Antibody Fv variants against a molybdopterin synthase subunit

The target was the molybdopterin synthase sulfur carrier subunit from Planctomycetia: MTLTVLLFARAKELVQRDAVSVILPPSATVGDLRSRLAAEFPQLSSLLGVCVIAVNHDFADDSRGLLPSDEIAVIPPVSGG

The starting Fv, with heavy (HC) and light (LC) chains each numbered sequentially, was: VH: QVQLQESGPGLVKPSETLSLTCTVSGFISITDRFHWVRQAPGKGLEWLGVIEGDGDTDYNTPFTSRLTISVDTSKNQFSLKLSSVTAADTAVYYCARGRSVSLSHWGQGTLVTVSS VL: EIVLTQSPDFQSVTPKEKVTITCRASQSVETNLHWYQQKPDQSPKLLIKHATTLASGIPSRFSGSGSGTDFTLTINSLEAEDAATYYCQQSYGNVSTFGQGTKLEIK

Predicted structure:
Amino acid sequence: MTLTVLLFARAKELVQRDAVSVILPPSATVGDLRSRLAAEFPQLSSLLGVCVIAVNHDFADDSRGLLPSDEIAVIPPVSGG
Amino acid sequence: QVQLQESGPGLVKPSETLSLTCTVSGFISITDRFHWVRQAPGKGLEWLGVIEGDGDTDYNTPFTSRLTISVDTSKNQFSLKLSSVTAADTAVYYCARGRSVSLSHWGQGTLVTVSS
Amino acid sequence: EIVLTQSPDFQSVTPKEKVTITCRASQSVETNLHWYQQKPDQSPKLLIKHATTLASGIPSRFSGSGSGTDFTLTINSLEAEDAATYYCQQSYGNVSTFGQGTKLEIK
């Protein structure tokens, strides 16, 4: 299952991309995604612990299951704006 | 349904600043991004830049010294200022909204002519 | 800068035929490639997102394929209303670019 993950604020800055693609097994959760992002993008690993993950415009906890059609965003704490 | 509408002067003198506003109506998501794209007469699309709701911006490289994009979330508006314009800046200017990274919603465009 | 080169620049086509437009990126953009249709005096309209996903409300005769550097937009059984200019767009980095466009006209 290929997921597109939108990156905002500090996450975007650290990766220098406004979205990334990750591959996860079917029935993967937000927690699995957080772990995969930390592994594939080590520059995000400490930041991911304080990010909120949004799924389809709603903040989601790590137990939330993911689908290929989901809109996923990594939203760090906002320091400006 | 989300709608976008560009507004601003249709004529700008060389060396002055081109200033446009995009008014956003309808549903706005926290993951939306707002873009400016232009198209010179008879030419292709040129991406100018993007702004997020928190004011974070990215600009196309040739425009980094002349372009400012800003947002006023209380008015559901974002704007473009392009300084030191020349005839090469004559174009139709579009504002667009991207939910992911594709531009899913576009304004109707506004022609700006740079002429003395 | 990631340059997108479309082929052909122009094509005269017959209704009901299959039409193929290509977009080649100067470096891999993975699947971060989107297709737009623009009719004269109109705003661009999103057709295909993420190389292969049909946008909402777009007829199924449109399809996209490819990844990395080579991408294709296909119109299966062209209709007269499909006469337009088509653009690809990459969103791999935080700076986006468009291809130069492909104009389709009806014979």

All structures and binding effects described here were inferred by computation, not measured.

Step 1 was HC p.Ser100Lys + LC p.Ser91Gln + LC p.Tyr92Trp. HC Ser100 had grazed target Leu6 and LC Ser91 target Asp18, while LC Tyr92 lay against target Arg17 and hydrogen-bonded to it through its own backbone. The variant ranked lower than the start, which remained the template, the best design so far. It could not be placed reliably on the target, so no contacts explained the drop.

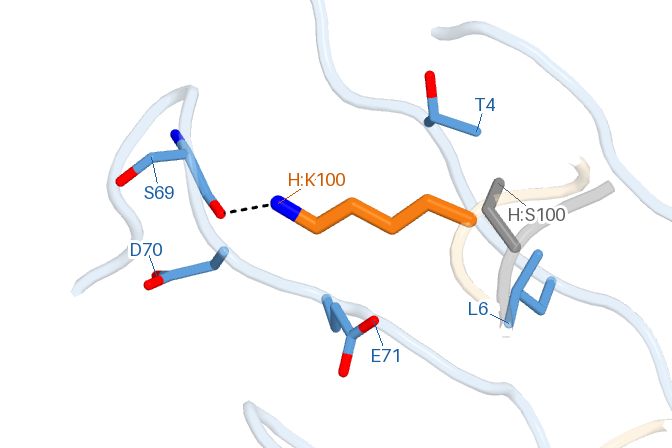
HC p.Ser100Lys near target Thr4, Leu6 and Glu71, with the old side chain gray, the new one orange and target residues blue. These views use one predicted model apiece and draw its polar contacts as dashes; the text counts only contacts that most of the models share.

Step 2, LC p.Ser91Leu + LC p.Tyr92Trp, changed the same LC pair beside target Asp18 and Arg17. Predicted affinity fell. The binding geometry was again uncertain, though larger side chains may have crowded this part of CDR-L3.

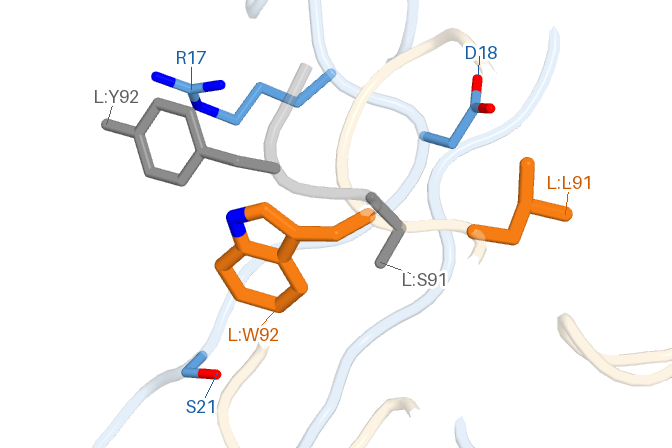
LC p.Ser91Leu + LC p.Tyr92Trp with target Arg17, Asp18 and Ser21.

Step 3 combined HC p.Asp56Val + HC p.Arg99His + HC p.Ser100Leu. HC Asp56 had formed a salt bridge with target Lys12, HC Arg99 had packed and hydrogen-bonded with target His57, and HC Ser100 had brushed target Leu6. This was a poorer predicted binder. No dependable model emerged, but valine cannot form a salt bridge, which was one plausible cost.

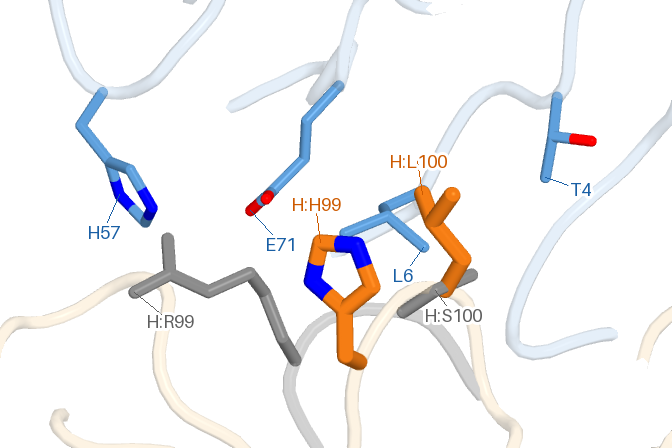
HC p.Arg99His + HC p.Ser100Leu with target Leu6, His57 and Glu71.

Step 4 was HC p.Ile30Phe + HC p.Thr31Leu + LC p.Asn32Phe. HC Ile30 had rested on target Phe59 and Ile75, and HC Thr31 on target Phe8, while LC Asn32 scarcely reached target Arg17. The variant ranked far higher and became the template. HC Phe30 kept the same partners, HC Leu31 added target His57 and Ile75, and LC Phe32 lay across target Ala19, Val20 and Ser21. Burying more nonpolar surface probably helped, although this step could not divide the credit.

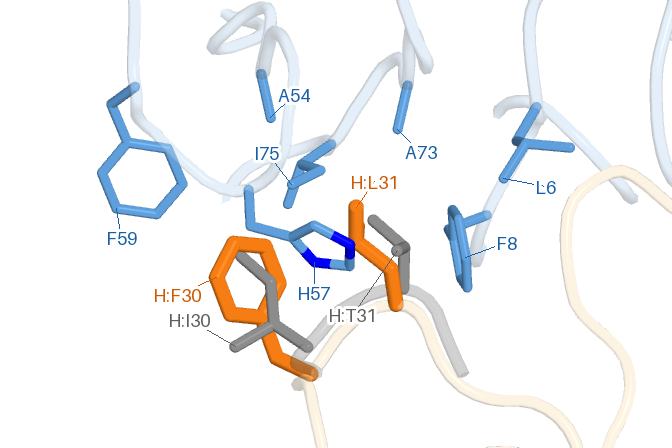
HC p.Ile30Phe + HC p.Thr31Leu with target Phe8, His57, Phe59 and Ile75.

Step 5 tried HC p.Arg33Met + HC p.Arg99Lys + LC p.Gly93Ser. HC Arg33 had hydrogen-bonded to the target backbone at Leu7 and Asp18 and packed against Phe8 and Asp18. HC Arg99 had bonded to target His57, and LC Gly93 had skimmed target Gln16 through Asp18. The set was predicted to destabilize the complex. HC Met33 and Lys99 still touched target Asp18 and His57 respectively, but without hydrogen bonds, a likely reason for the drop. LC Ser93 made no lasting contact, and LC Asn94 lost target Gln16.

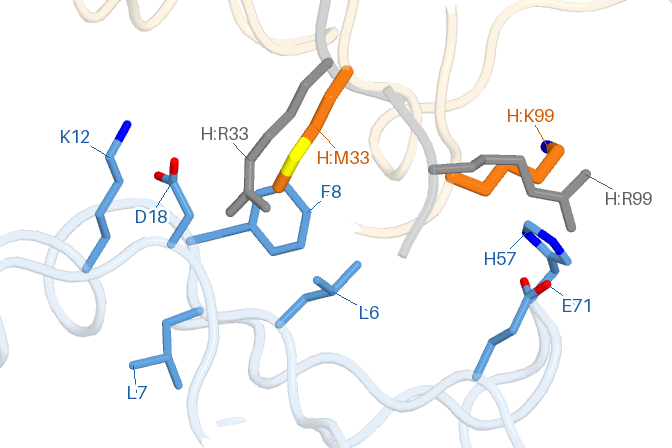
HC p.Arg33Met + HC p.Arg99Lys with target Leu7, Phe8, Asp18 and His57.

Step 6, HC p.Arg99Tyr + HC p.Val101Trp, altered CDR-H3, where Arg99 had held target His57 and Val101 had lightly touched target Leu6 and Ala19. Predicted affinity fell sharply. With no trustworthy structure, I could only suspect that the aromatic rings were too bulky here.

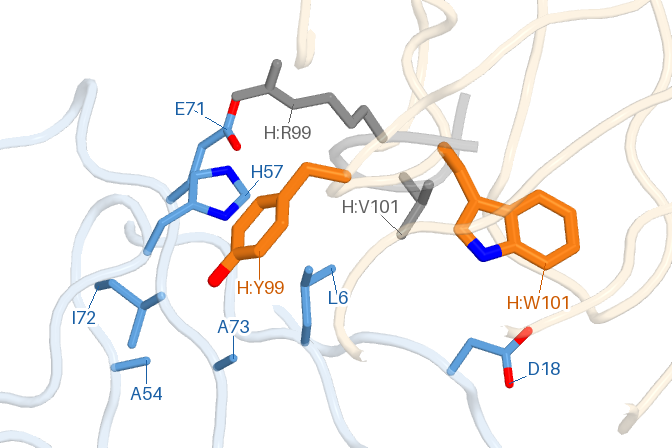
HC p.Arg99Tyr + HC p.Val101Trp with target Leu6, Asp18, His57 and Glu71.

Step 7 was LC p.Phe32Leu alone, replacing the CDR-L1 ring that covered target Ala19, Val20 and Ser21. It ranked far lower. Leucine reached only target Ala19, suggesting that hydrophobicity was not enough and that this strand suited a broad, flat side chain.

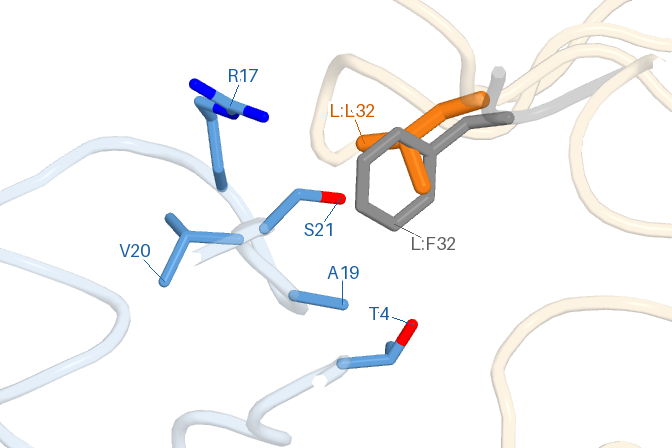
LC p.Phe32Leu with target Ala19, Val20 and Ser21.

Step 8 combined HC p.Glu52Leu + LC p.Glu30Ser + LC p.Tyr92Glu. HC Glu52 had touched target Phe8 and formed a salt bridge with Lys12. Target Arg17 had been held by a salt bridge from LC Glu30 and by hydrogen bonding and packing from LC Tyr92. The result was a much poorer predicted binder. HC Leu52 kept the packing without the charge, LC Ser30 lost contact, and LC Glu92 took over the bridge to target Arg17. Among other shifts, HC Arg33 gained a salt bridge to target Asp18 but lost its bond to the Leu7 backbone. The new pairings apparently did not repay the old ones.

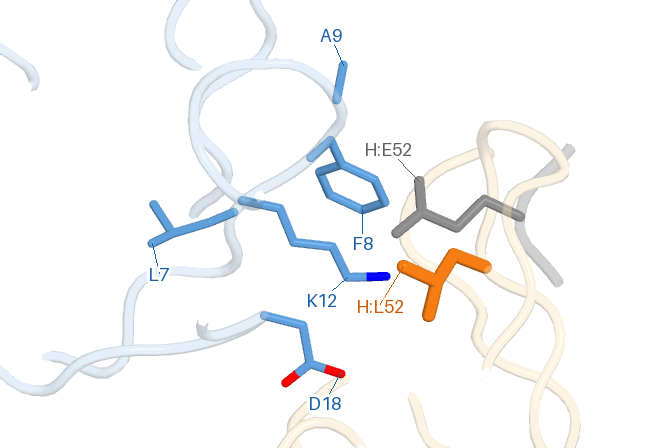
HC p.Glu52Leu with target Phe8, Ala9 and Lys12.

Step 9 was HC p.Glu52Phe + HC p.Val101Thr + LC p.Asn94Thr. HC Glu52 had engaged target Phe8 and Lys12, HC Val101 had grazed target Leu6 and Ala19, and LC Asn94 had leaned on target Gln16. Predicted affinity was essentially unchanged, and the template stayed. HC Phe52 kept both partners but not the salt bridge, HC Thr101 remained peripheral, and LC Thr94 added target Arg17. Gains and losses may have cancelled.

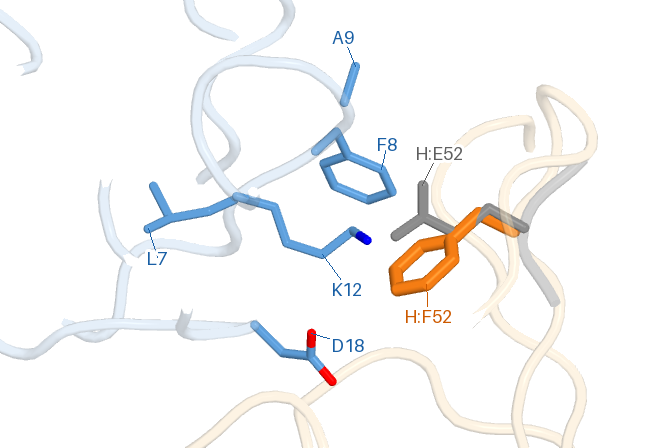
HC p.Glu52Phe with target Phe8, Ala9 and Lys12.

Step 10 paired HC p.Arg33His + HC p.Ser100Ile. The arginine had bonded to the target backbone at Leu7 and Asp18, while the serine only just reached target Leu6 and Glu71. The pair was predicted to destabilize the complex severely. HC His33 retained only target Phe8. HC Ile100 packed against target Thr4 and Glu71, but that seemed no substitute for the backbone hydrogen bonds.

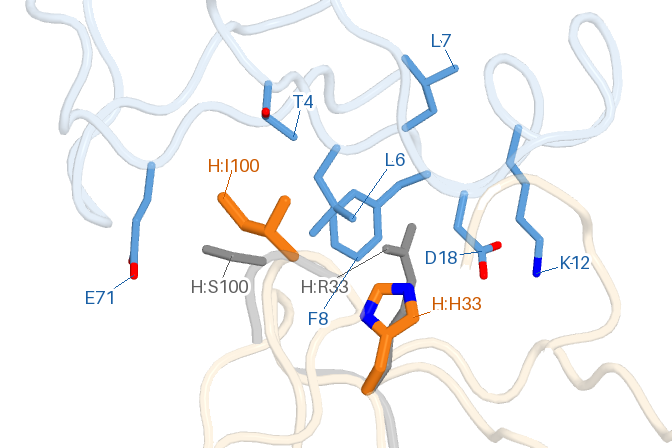
HC p.Arg33His + HC p.Ser100Ile with target Thr4, Leu7, Phe8, Asp18 and Glu71.

Step 11, HC p.Phe30Met, replaced the CDR-H1 ring resting on target Phe59 and Ile75. It ranked about level with the template and was not kept. Methionine only brushed target Phe8 and Ile75, so the contacts did not explain why it was tolerated.

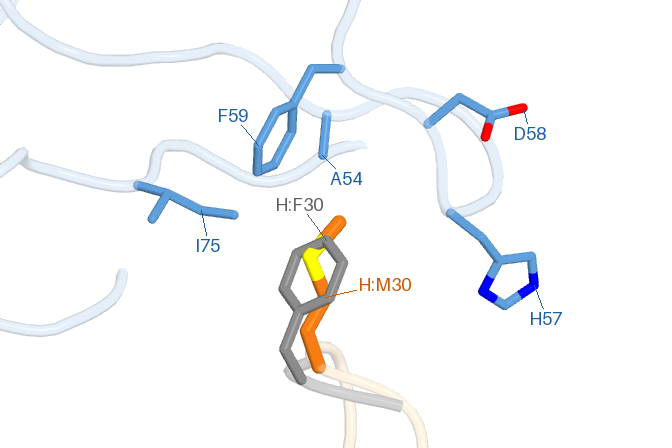
HC p.Phe30Met with target Ala54, His57, Phe59 and Ile75.

Step 12 made HC p.Arg33His by itself, at the position that met target Leu7, Phe8 and Asp18. Predicted affinity fell. Histidine made only glancing contact with target Phe8 and Asp18, probably being too short to reproduce arginine's backbone bonds. The drop was smaller than in step 10, suggesting that HC Ile100 had added a cost there despite its packing.

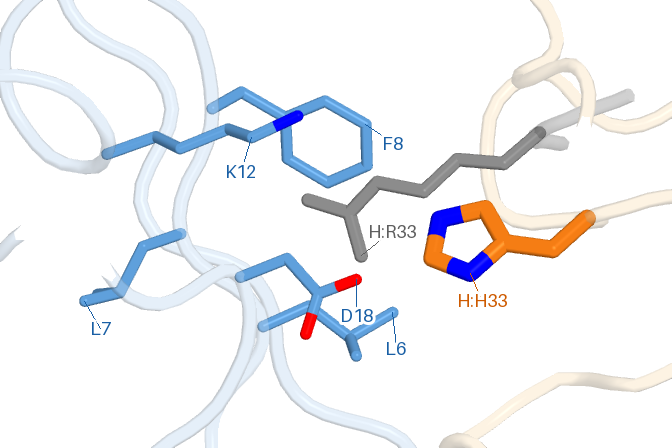
HC p.Arg33His with target Leu7, Phe8 and Asp18.

Step 13 was HC p.Phe30Ile + HC p.Val101Met + LC p.Asn94Asp. HC Phe30 had covered target Phe59 and Ile75, HC Val101 had skimmed target Leu6 and Ala19, and LC Asn94 had contacted target Gln16. The variant ranked lower. HC Ile30 kept both partners and HC Met101 settled against target Leu6, Asp18 and Ala19. LC Asp94, however, left target Gln16 and just reached target Asp18, where like charges may have repelled.

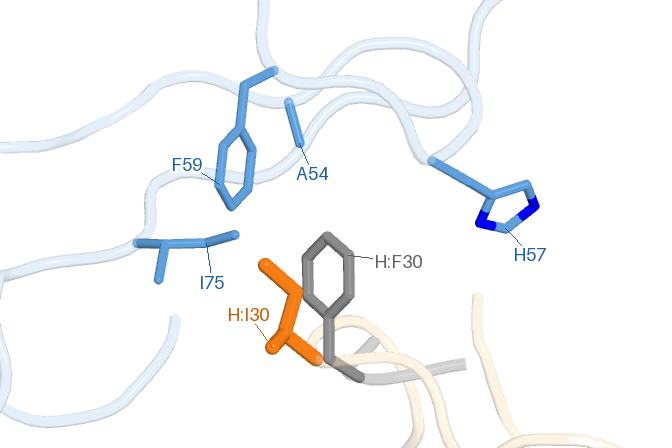
HC p.Phe30Ile with target Ala54, His57, Phe59 and Ile75.

Step 14 tried HC p.Phe30Ile + LC p.Thr31Ile + LC p.Thr52Ser. HC Phe30 had sat on target Phe59 and Ile75, LC Thr31 had grazed target Ser21, and LC Thr52 had no regular partner. This was a poorer predicted binder. HC Ile30 touched its patch only loosely, and neither LC mutation made firm contact, although HC Val101 gained packing with target Asp18 and Ala19. Branched isoleucine may have fitted worse than phenylalanine or methionine, but it was never tested alone.

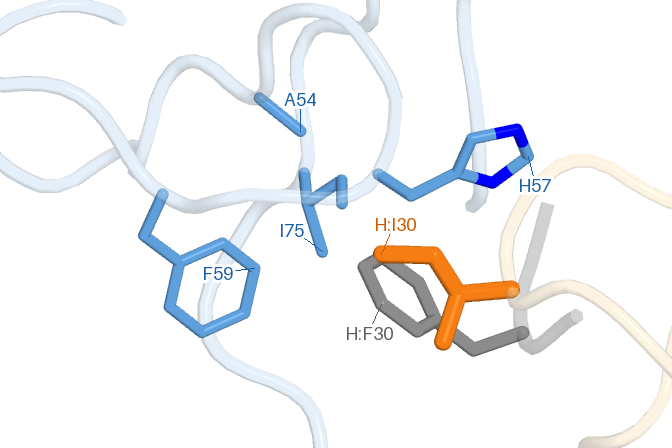
HC p.Phe30Ile beside target Ala54, His57, Phe59 and Ile75.

Step 15 was LC p.Asn94Thr alone, at the CDR-L3 position lying against target Gln16. Predicted affinity rose, and this became the template. LC Thr94 packed against target Lys12, Gln16 and Arg17, and neighbouring LC Gly93 gained a backbone-to-backbone hydrogen bond with target Asp18. Threonine probably seated the loop better. This also suggested that the HC mutations in step 9 had together offset its benefit.

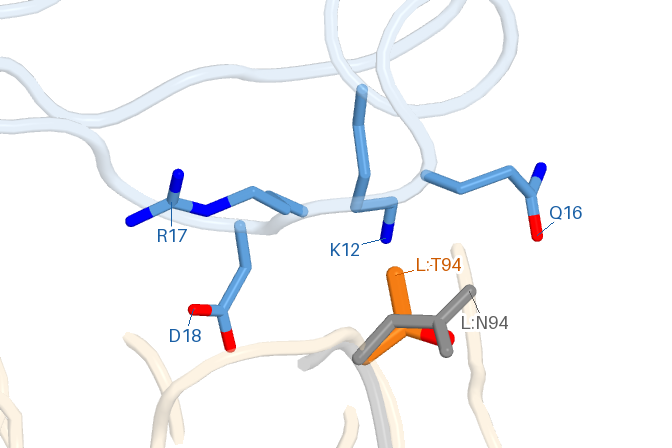
LC p.Asn94Thr with target Lys12, Gln16, Arg17 and Asp18.

Step 16 paired HC p.Leu31Thr + HC p.Gly98Thr. In this template HC Leu31 had touched target Phe8 and His57, while HC Gly98 had no persistent contact. The pair was predicted to stabilize the complex and was kept. The restored HC Thr31 stayed on target Phe8 and hydrogen-bonded to target His57, while HC Arg99 lost its own bond to that histidine. HC Thr98 made no consistent target contact, so any effect was presumably indirect, perhaps through the shape of CDR-H3. Neither mutation could be credited alone.

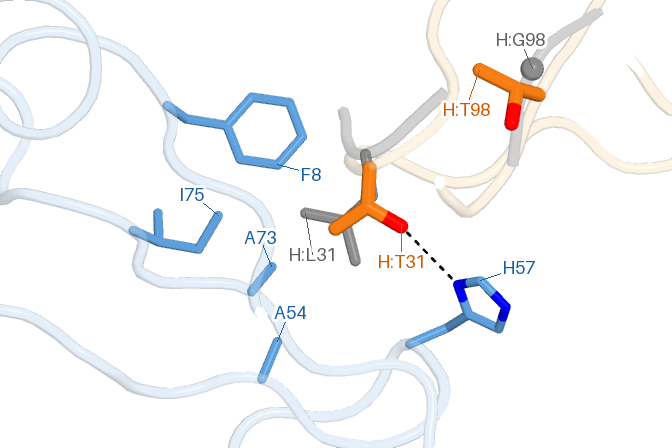
HC p.Leu31Thr + HC p.Gly98Thr with target Phe8, His57 and Ile75.

The step 16 design was the best overall and ranked far higher than the start, with a confidently modelled interface. Its net changes were HC p.Ile30Phe + HC p.Gly98Thr + LC p.Asn32Phe + LC p.Asn94Thr.

Its sequence was: VH: QVQLQESGPGLVKPSETLSLTCTVSGFISFTDRFHWVRQAPGKGLEWLGVIEGDGDTDYNTPFTSRLTISVDTSKNQFSLKLSSVTAADTAVYYCARTRSVSLSHWGQGTLVTVSS VL: EIVLTQSPDFQSVTPKEKVTITCRASQSVETFLHWYQQKPDQSPKLLIKHATTLASGIPSRFSGSGSGTDFTLTINSLEAEDAATYYCQQSYGTVSTFGQGTKLEIK

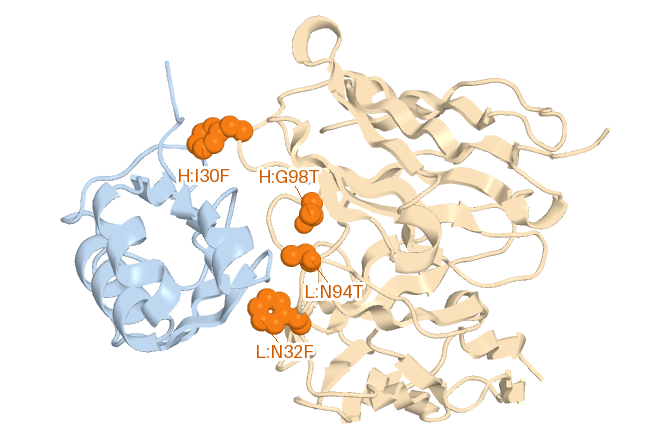
The whole final complex, with the target pale blue, the binder pale orange and side chains that differ from the start as orange spheres.

For this target, the predictions most clearly favored an aromatic ring at LC 32 over target Ala19 to Ser21, arginine at HC 33 reaching the target backbone at Leu7 and Asp18, and threonine at LC 94 against target Lys12, Gln16 and Arg17. Single mutations supported each. At HC 30 they favored phenylalanine on the target patch around Phe59 and Ile75, with methionine tolerated.

On less direct evidence, they favored acidic residues at HC 52, 56 and 58 around target Lys12, LC Glu30 and Tyr92 on target Arg17, and HC Thr31 and Arg99 beside target His57. They argued against leucine at LC 32 and shorter replacements for HC Arg33. Larger residues at LC 91 or HC 100, aromatics at HC 99 and 101, and aspartate at LC 94 also appeared only in lower-ranked variants, though always alongside other mutations.